# Designing a Nanobody Against a LuxR-Type Helix-Turn-Helix Protein

The target is an HTH luxR-type domain-containing protein from Bacteroidota, possibly just one domain of it.

Target sequence: MKKDTKWENITERELEVLDLLSRGYNSKAIAEQLFISPNTVEFHRRQLLKKTESRNIAELIGNAYRQGIL

The site combines helices and loops, with both charged and hydrophobic side chains. The binder is a nanobody, numbered sequentially along its chain rather than by an antibody scheme.

Starting sequence: QVQLVESGGGLVQAGDSLRLSCAASGRVFKLYSMGWFRQALGKEREFVAVIDGNGGETYYTDSVKGRFTISRDNAKNTVYLQMNSLKPEDTAVYYCARMMWFRLSLEDILKAAQYWGQGTQVTVSS

Predicted starting complex, target first:
């Protein structure tokens, strides 16, 4: 049940973005779903990559599955 | 903002069953662990059961194992507590909680609760 501690700093909005990314949504579609700008979505994507030490979205999603988050 | 609303409490006899429900708001309900806690009059709130968001893995306090079952329906944003073979010592206000998704340590489970419902009273008479 315990998660890797580097995921502790993931915010709820970042988690919403992660969930939608895992379903194949691009930034424009995510922005529409969350009622925010695409630039704000890109910021959350960059924060997710940084906080999780992931090089790209595919690695981010893979890491999330390995941690049992997705 | 997350809202949690418990229902299903009541007055029952020892040996009876009750099913509690907790309706939750939020887009990522399925990713959060959800817990049931209880507080008897004059006592501290204690852990009862928790269900993992992703795999549905469950954990229970020893005194309810085999009698209580936590479950969830992610399509309805709802978590349940089926309480069978109720005993007078189960009498308490039962609270639903959404857990911090990254900190699910049973040793500090109370500190992992992020949002709480208002509670529903369960009274078990002998």
């Amino acid at each position: 049940m315990k998660k890797d501690t580097k995921w502790e700093n993931i915010t709820e909005r970042e988690l919403e973005v992660l969930d939608l990314l895992s379903r194949g949504y691009n930034s424009k579609a995510i922005a529409e779903q969350l009622f925010i700008s695409p630039n704000t979505v890109e910021f959350h994507r960059r924060q997710l990559l940084k906080k999780t030490e992931s090089r790209n979205i595919a690695e981010l999603i893979g890491n999330a599955y390995r941690q049992g988050i997705l | 903002q997350v809202q949690l609303v418990e229902s299903g409490g009541g007055l029952v006899q020892a040996g009876d069953s009750l099913r509690l429900s907790c309706a939750a708001s939020g887009r990522v309900f399925k990713l959060y662990s959800m817990g049931w806690f209880r507080q008897a009059l004059g006592k501290e709130r204690e852990f009862v059961a928790v269900i993992d968001g992703n795999g549905g893995e469950t954990y229970y306090t020893d005194s309810v194992k085999g009698r209580f079952t936590i479950s969830r329906d992610n399509a309805k944003n709802t978590v349940y507590l089926q309480m069978n073979s109720l005993k007078p010592e189960d009498t308490a206000v039962y609270y639903c909680a959404r857990m911090m998704w990254f900190r699910l340590s049973l040793e500090d489970i109370l500190k992992a609760a992020q949002y709480w419902g208002q509670g529903t009273q369960v009274t078990v008479s002998s």

All structures and outcomes here are computed predictions, untested by experiment. Each trial changes the template, meaning the best design so far. Residues belong to the binder unless identified as the target's.

## Trial 1: Leu31→Val/Leu104→Gln

The starting template has no reliable placement on the target, so Leu31 in CDR1 and Leu104 in CDR3 have no known partners. Shortening one and making the other polar is predicted to impair binding. The placement stays uncertain.

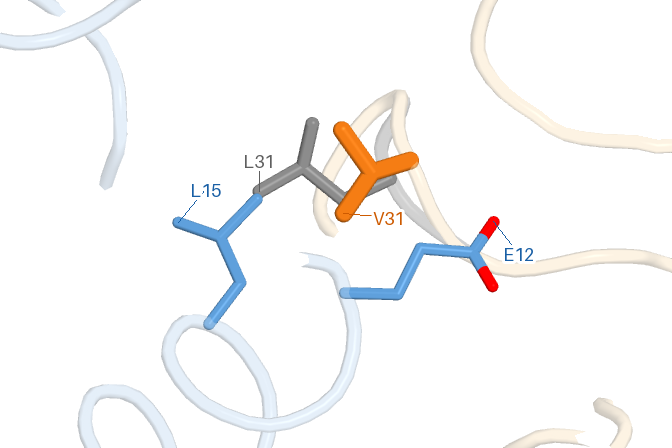
Leu31→Val with target Glu12 and Leu15, showing the old side chain in gray, the new in orange and target residues in blue. In every panel, a dashed line is a polar contact in that particular model; some don't hold up in repeat predictions, and the text doesn't count them.

## Trial 2: Val28→Arg/Leu31→Ile/Val50→Met

Val28 and Leu31 in CDR1 and Val50 in CDR2 likewise lack assignable contacts. Adding a charge and reshaping two hydrophobic side chains gives a predicted loss, with no dependable model to explain it.

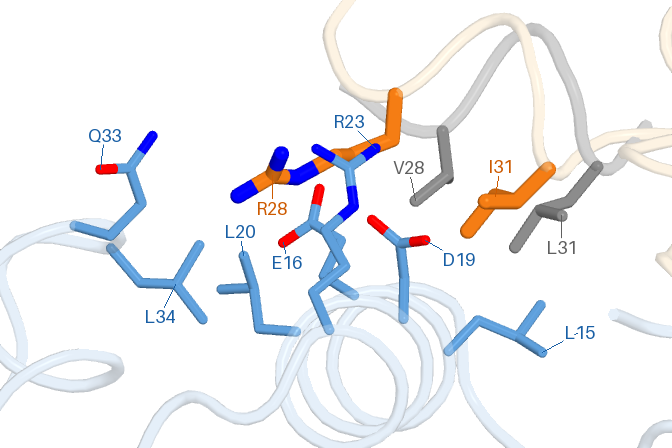
Val28→Arg/Leu31→Ile with target residues including Leu15, Glu16 and Asp19.

## Trial 3: Arg27→Tyr/Phe102→Val/Leu104→Thr

An aromatic ring replaces a CDR1 charge, and two CDR3 side chains shrink, all at positions with unknown partners. Predicted binding weakens, and the complex remains unresolved.

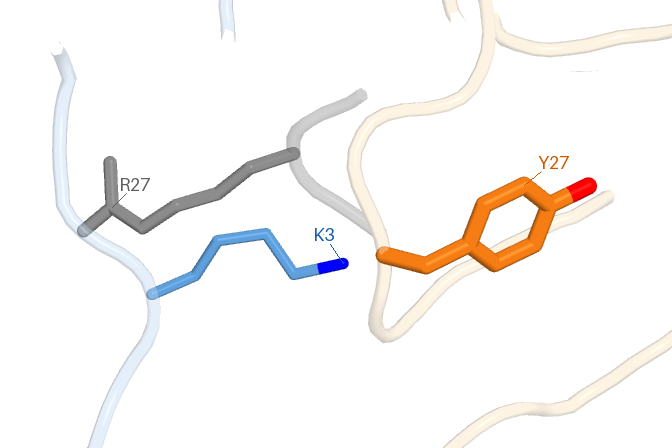
Arg27→Tyr with target Lys3.

## Trial 4: Tyr32→Phe/Arg98→Phe

Tyr32 in CDR1 loses its hydroxyl and Arg98 in CDR3 its charge; neither has established contacts. The result is a predicted loss, again without a trustworthy arrangement.

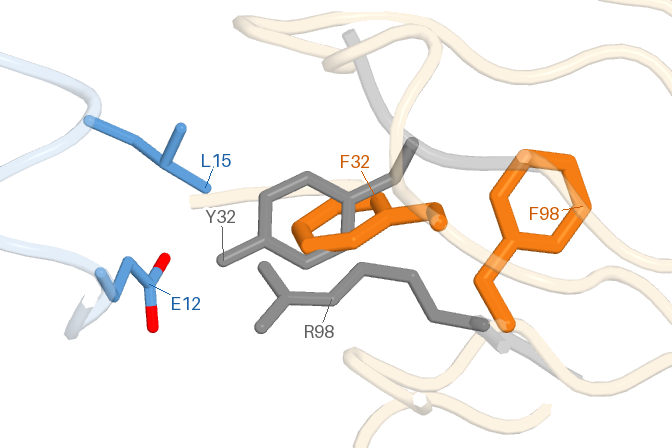
Tyr32→Phe/Arg98→Phe with target Glu12 and Leu15.

## Trial 5: Tyr32→Trp/Trp101→Phe

One aromatic grows in CDR1 and another shrinks in CDR3, their partners still undefined. The pair is predicted to impair binding. No clear interface emerges, so the starting sequence remains the template.

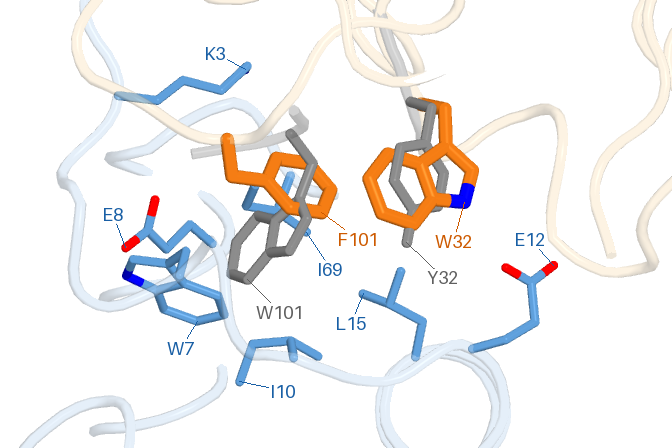
Tyr32→Trp/Trp101→Phe with target residues including Trp7, Leu15 and Ile69.

## Trial 6: Lys30→His/Lys111→Arg

Two lysines without assignable contacts are replaced, in CDR1 and CDR3. This brings a predicted gain and a new template with a credible placement. His30 hydrogen-bonds to target Asp19, while Arg111 has no persistent partner. The imidazole may help anchor CDR1 against that carboxylate, though neither change is tested alone.

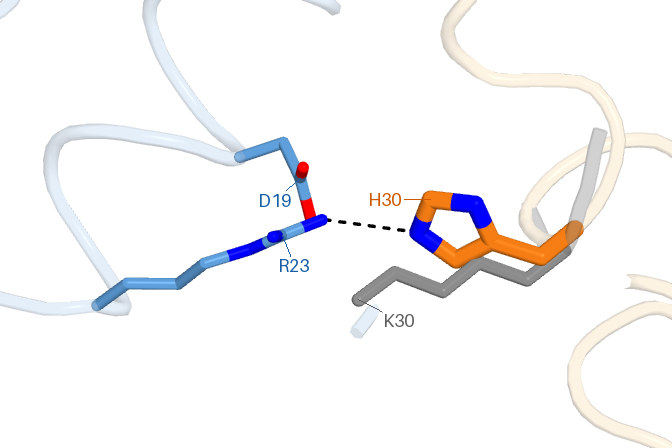
Lys30→His with target Asp19 and Arg23.

## Trial 7: Arg27→Thr/Tyr32→Phe/Leu104→Phe

Arg27 lies against target Glu16 and Leu34 and hydrogen-bonds to the target's Gln33 backbone. Tyr32 rests on target Leu15, and Leu104 grazes target Lys3. Replacing all three is predicted to impair binding, and the placement becomes uncertain. Threonine is probably too short to reproduce arginine's contacts, but the other changes may contribute.

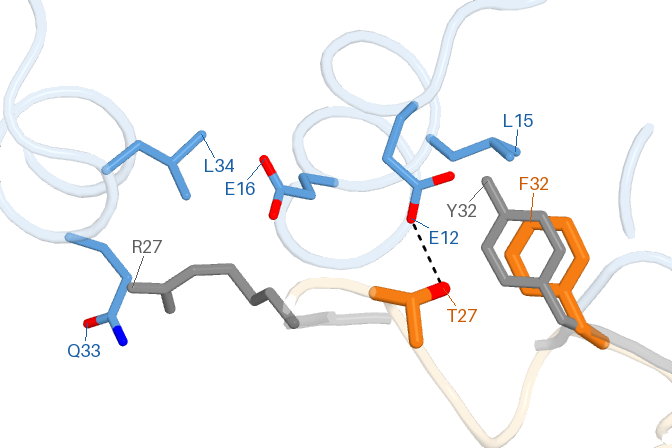
Arg27→Thr/Tyr32→Phe with target residues including Leu15, Glu16 and Gln33.

## Trial 8: Tyr32→Gly/Arg98→Asp/Phe102→Tyr

Tyr32 contacts target Leu15, Arg98 forms a salt bridge with target Glu12, and Phe102 leans on target Lys3 and Glu8. A large predicted loss follows, leaving no reliable complex. Glycine removes a ring, and aspartate would face a like charge; either could be costly.

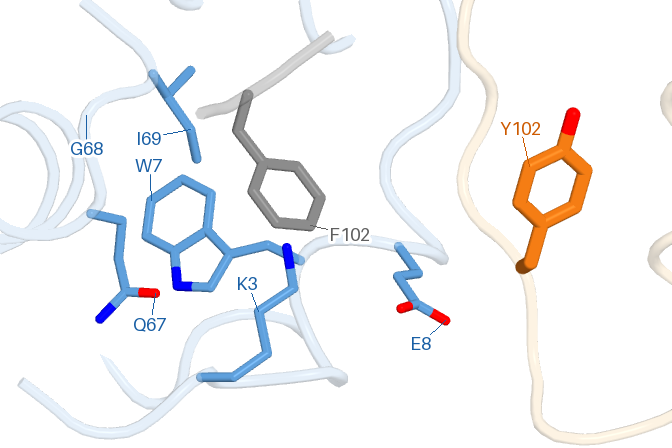
Phe102→Tyr with target residues including Lys3, Trp7 and Glu8.

## Trial 9: Arg103→Tyr/Leu104→Thr/Ala113→Val

In CDR3, Arg103's backbone hydrogen-bonds to target Lys3, which Leu104 brushes; Ala113 has no lasting contact. Together the changes are predicted to improve binding, and all are carried forward.

Tyr103 meets target Met1, while Thr104 and Val113 have no stable partners. Trp101 gains a hydrogen bond to the target's Trp7 backbone, Phe102 reaches target Thr5, and Val28 trades target Asp19 for Glu12. The benefit may come from the loops settling differently.

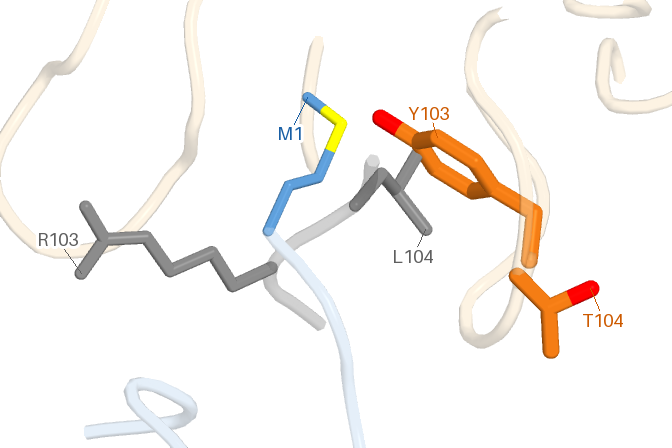
Arg103→Tyr/Leu104→Thr with target Met1.

## Trial 10: Leu31→Ile/Phe102→Gly

Leu31 sits against target Leu15, and Phe102 against target Lys3, Thr5 and Glu8. Here the outcome is a predicted loss. Ile31 keeps its partner, but Gly102 only skims target Glu8. Losing the ring is the likelier cause, even though Trp101 now reaches that glutamate.

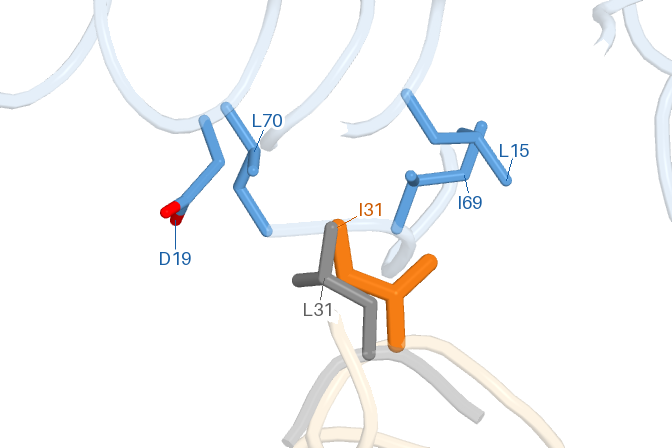
Leu31→Ile with target Leu15, Asp19, Ile69 and Leu70.

## Trial 11: Arg27→Asn/Ser33→Thr

Arg27 spans target Glu16, Gln33 and Leu34, whereas its CDR1 companion Ser33 has no regular partner. The substitutions are predicted to impair binding. Asn27 retains only target Glu16, and Thr33 adds no contact, suggesting that arginine's reach matters.

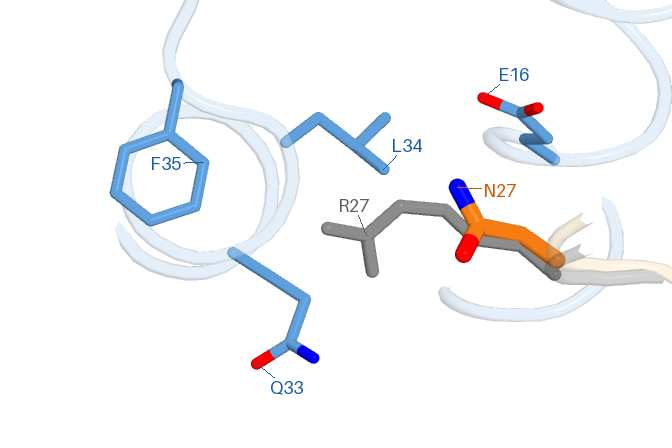
Arg27→Asn with target Glu16, Gln33, Leu34 and Phe35.

## Trial 12: Met100→Leu/Trp101→Leu

Met100 in CDR3 has no sustained contact. Trp101 hydrogen-bonds to the target's Trp7 backbone and covers target Ile10, Leu15 and Ile69. Predicted binding is essentially unchanged, so the template stays.

Leu100 remains unengaged, Leu101 keeps target Leu15 and Ile69, and Val28 and Tyr32 lose target Glu12. A smaller hydrophobic residue apparently suffices at 101.

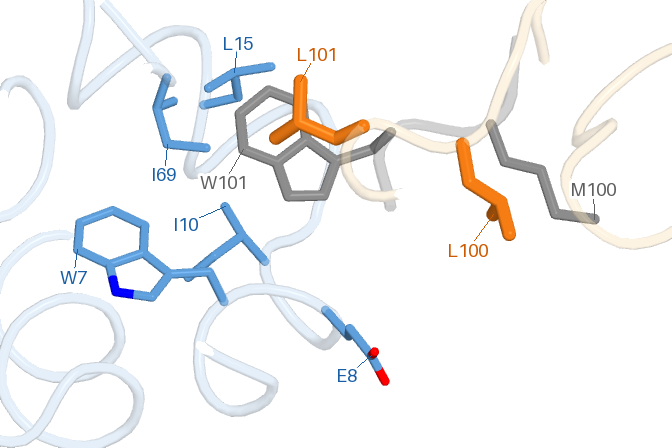
Met100→Leu/Trp101→Leu with target residues including Trp7, Leu15 and Ile69.

## Trial 13: Asp52→Phe/Asn54→Ile/Leu106→Met

Asp52 in CDR2 and Leu106 in CDR3 lightly touch target Met1. Asn54 in CDR2 lies along target Gly68, Ile69 and Leu70, hydrogen-bonding to the backbone of the first and last. There is little predicted difference, and the template is retained.

Ile54 keeps target Ile69 and Leu70 without hydrogen bonds, Phe52 and Met106 find no partners, and Trp101, Phe102 and Tyr103 each lose a contact. These losses do not explain the even result.

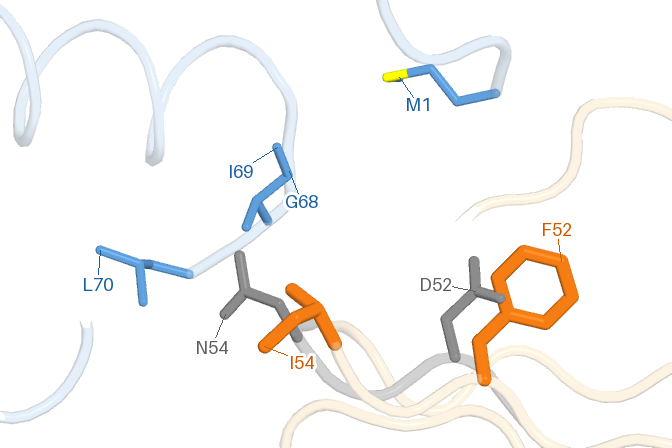
Asp52→Phe/Asn54→Ile with target Met1, Gly68, Ile69 and Leu70.

## Trial 14: Trp101→Leu/Ser105→Asp

Trp101 still engages target Trp7, Ile10, Leu15 and Ile69, while Ser105 in CDR3 has no consistent partner. This pair yields a large predicted gain and becomes the template.

The nanobody shifts. Leu101 nestles against target Trp7 and Ile69, Met100 now joins the interface, and Val28 and Leu31 reach target Asp19. His30 loses its hydrogen bond, and Asn54 leaves target Leu70. The smaller leucine may permit a better fit, but it brought no gain alongside Met100→Leu, so Asp105 may matter despite having no steady contact.

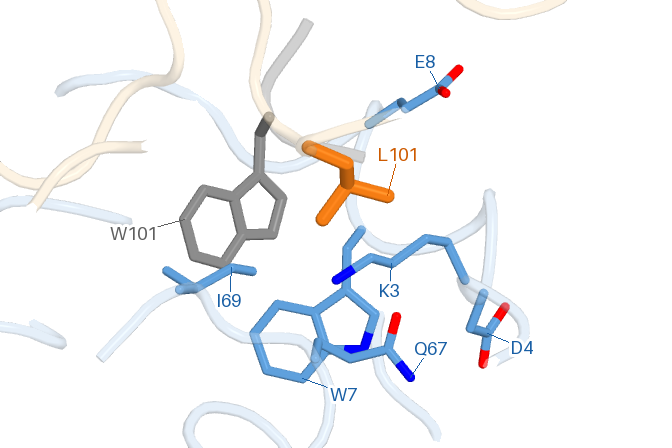
Trp101→Leu with target residues including Trp7, Glu8 and Ile69.

## Trial 15: Gly26→Lys/Tyr32→Lys

In CDR1, Gly26 grazes target Glu12, and Tyr32 lies across target Glu12 and Leu15. Two lysines are predicted to impair binding severely, and no dependable placement survives. Although the glutamate is nearby, lysine may cover the leucine poorly, and replacing glycine may strain the loop.

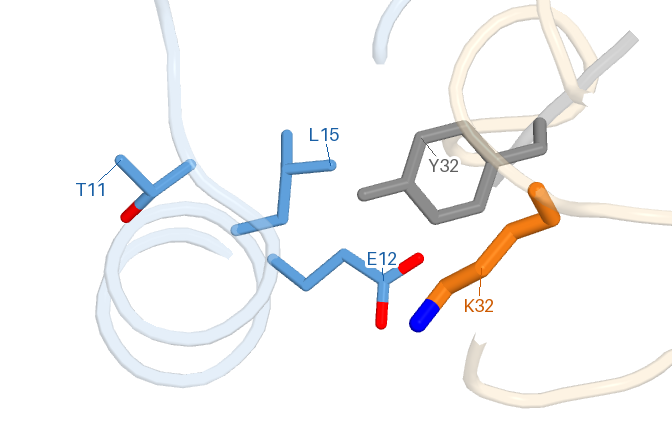
Tyr32→Lys with target Thr11, Glu12 and Leu15.

## Trial 16: Asp52→Asn/Met100→Leu

Asp52 now has no persistent partner, while Met100 touches target Glu8, Ile10, Leu15 and Ile69. The changes deliver a predicted gain and are kept. Asn52 stays unengaged, and Leu100 contacts just target Leu15 and Ile69. Branched leucine may suit that hydrophobic patch, or removing a negative charge may help near an acidic surface.

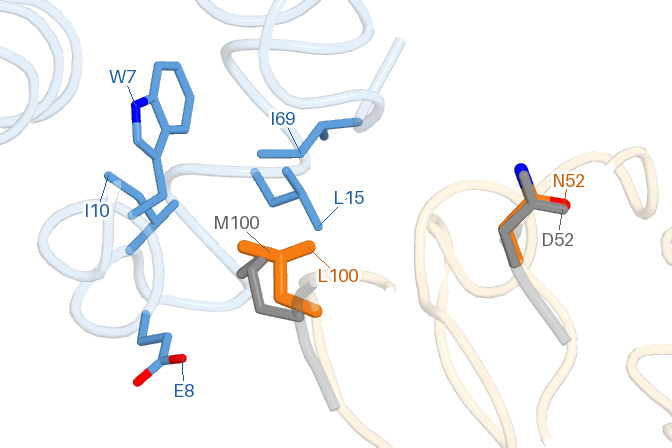
Asp52→Asn/Met100→Leu with target residues including Ile10, Leu15 and Ile69.

## The final design

The best design is that of trial 16, which also carries the changes from trials 6, 9 and 14. Its interface is confidently modelled, and its predicted binding is far better than the start's.

Final sequence: QVQLVESGGGLVQAGDSLRLSCAASGRVFHLYSMGWFRQALGKEREFVAVINGNGGETYYTDSVKGRFTISRDNAKNTVYLQMNSLKPEDTAVYYCARMLLFYTDLEDILRAVQYWGQGTQVTVSS

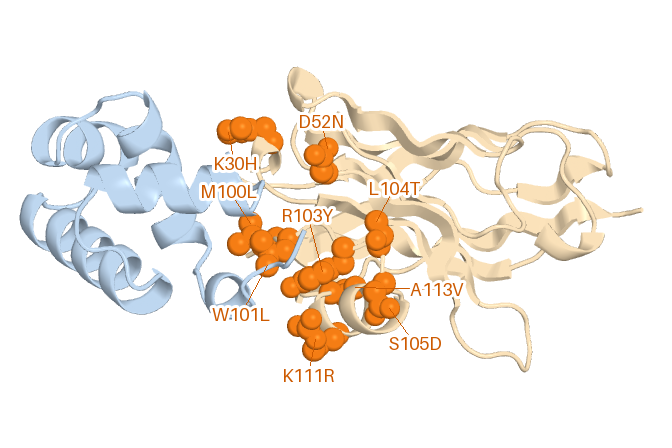
The final complex, with the target pale blue, the binder pale orange and side chains differing from the start as orange spheres.

## What the target wants

The predictions favor hydrophobic cover for target Leu15, supplied by Val28, Leu31, Tyr32 and Leu100. Leu100 and Leu101 share target Ile69, Leu101 adds target Trp7, and Leu31 reaches target Leu70.

Around this patch, they favor positive or hydrogen-bonding partners for the target's acids. In the final model, Arg98 forms a salt bridge with target Glu12, and Arg111 with target Glu8. Tyr103 also hydrogen-bonds to that Glu8 while resting on target Lys3, and His30 again hydrogen-bonds to target Asp19. The long Arg27 stretches past target Glu16 and Leu34 to the target's Gln33 backbone.

The predictions argue against shortening Arg27, replacing Tyr32, removing or reversing Arg98's charge, and cutting Phe102 down to a small residue. Every trial combines changes, so these preferences for individual positions remain inferences.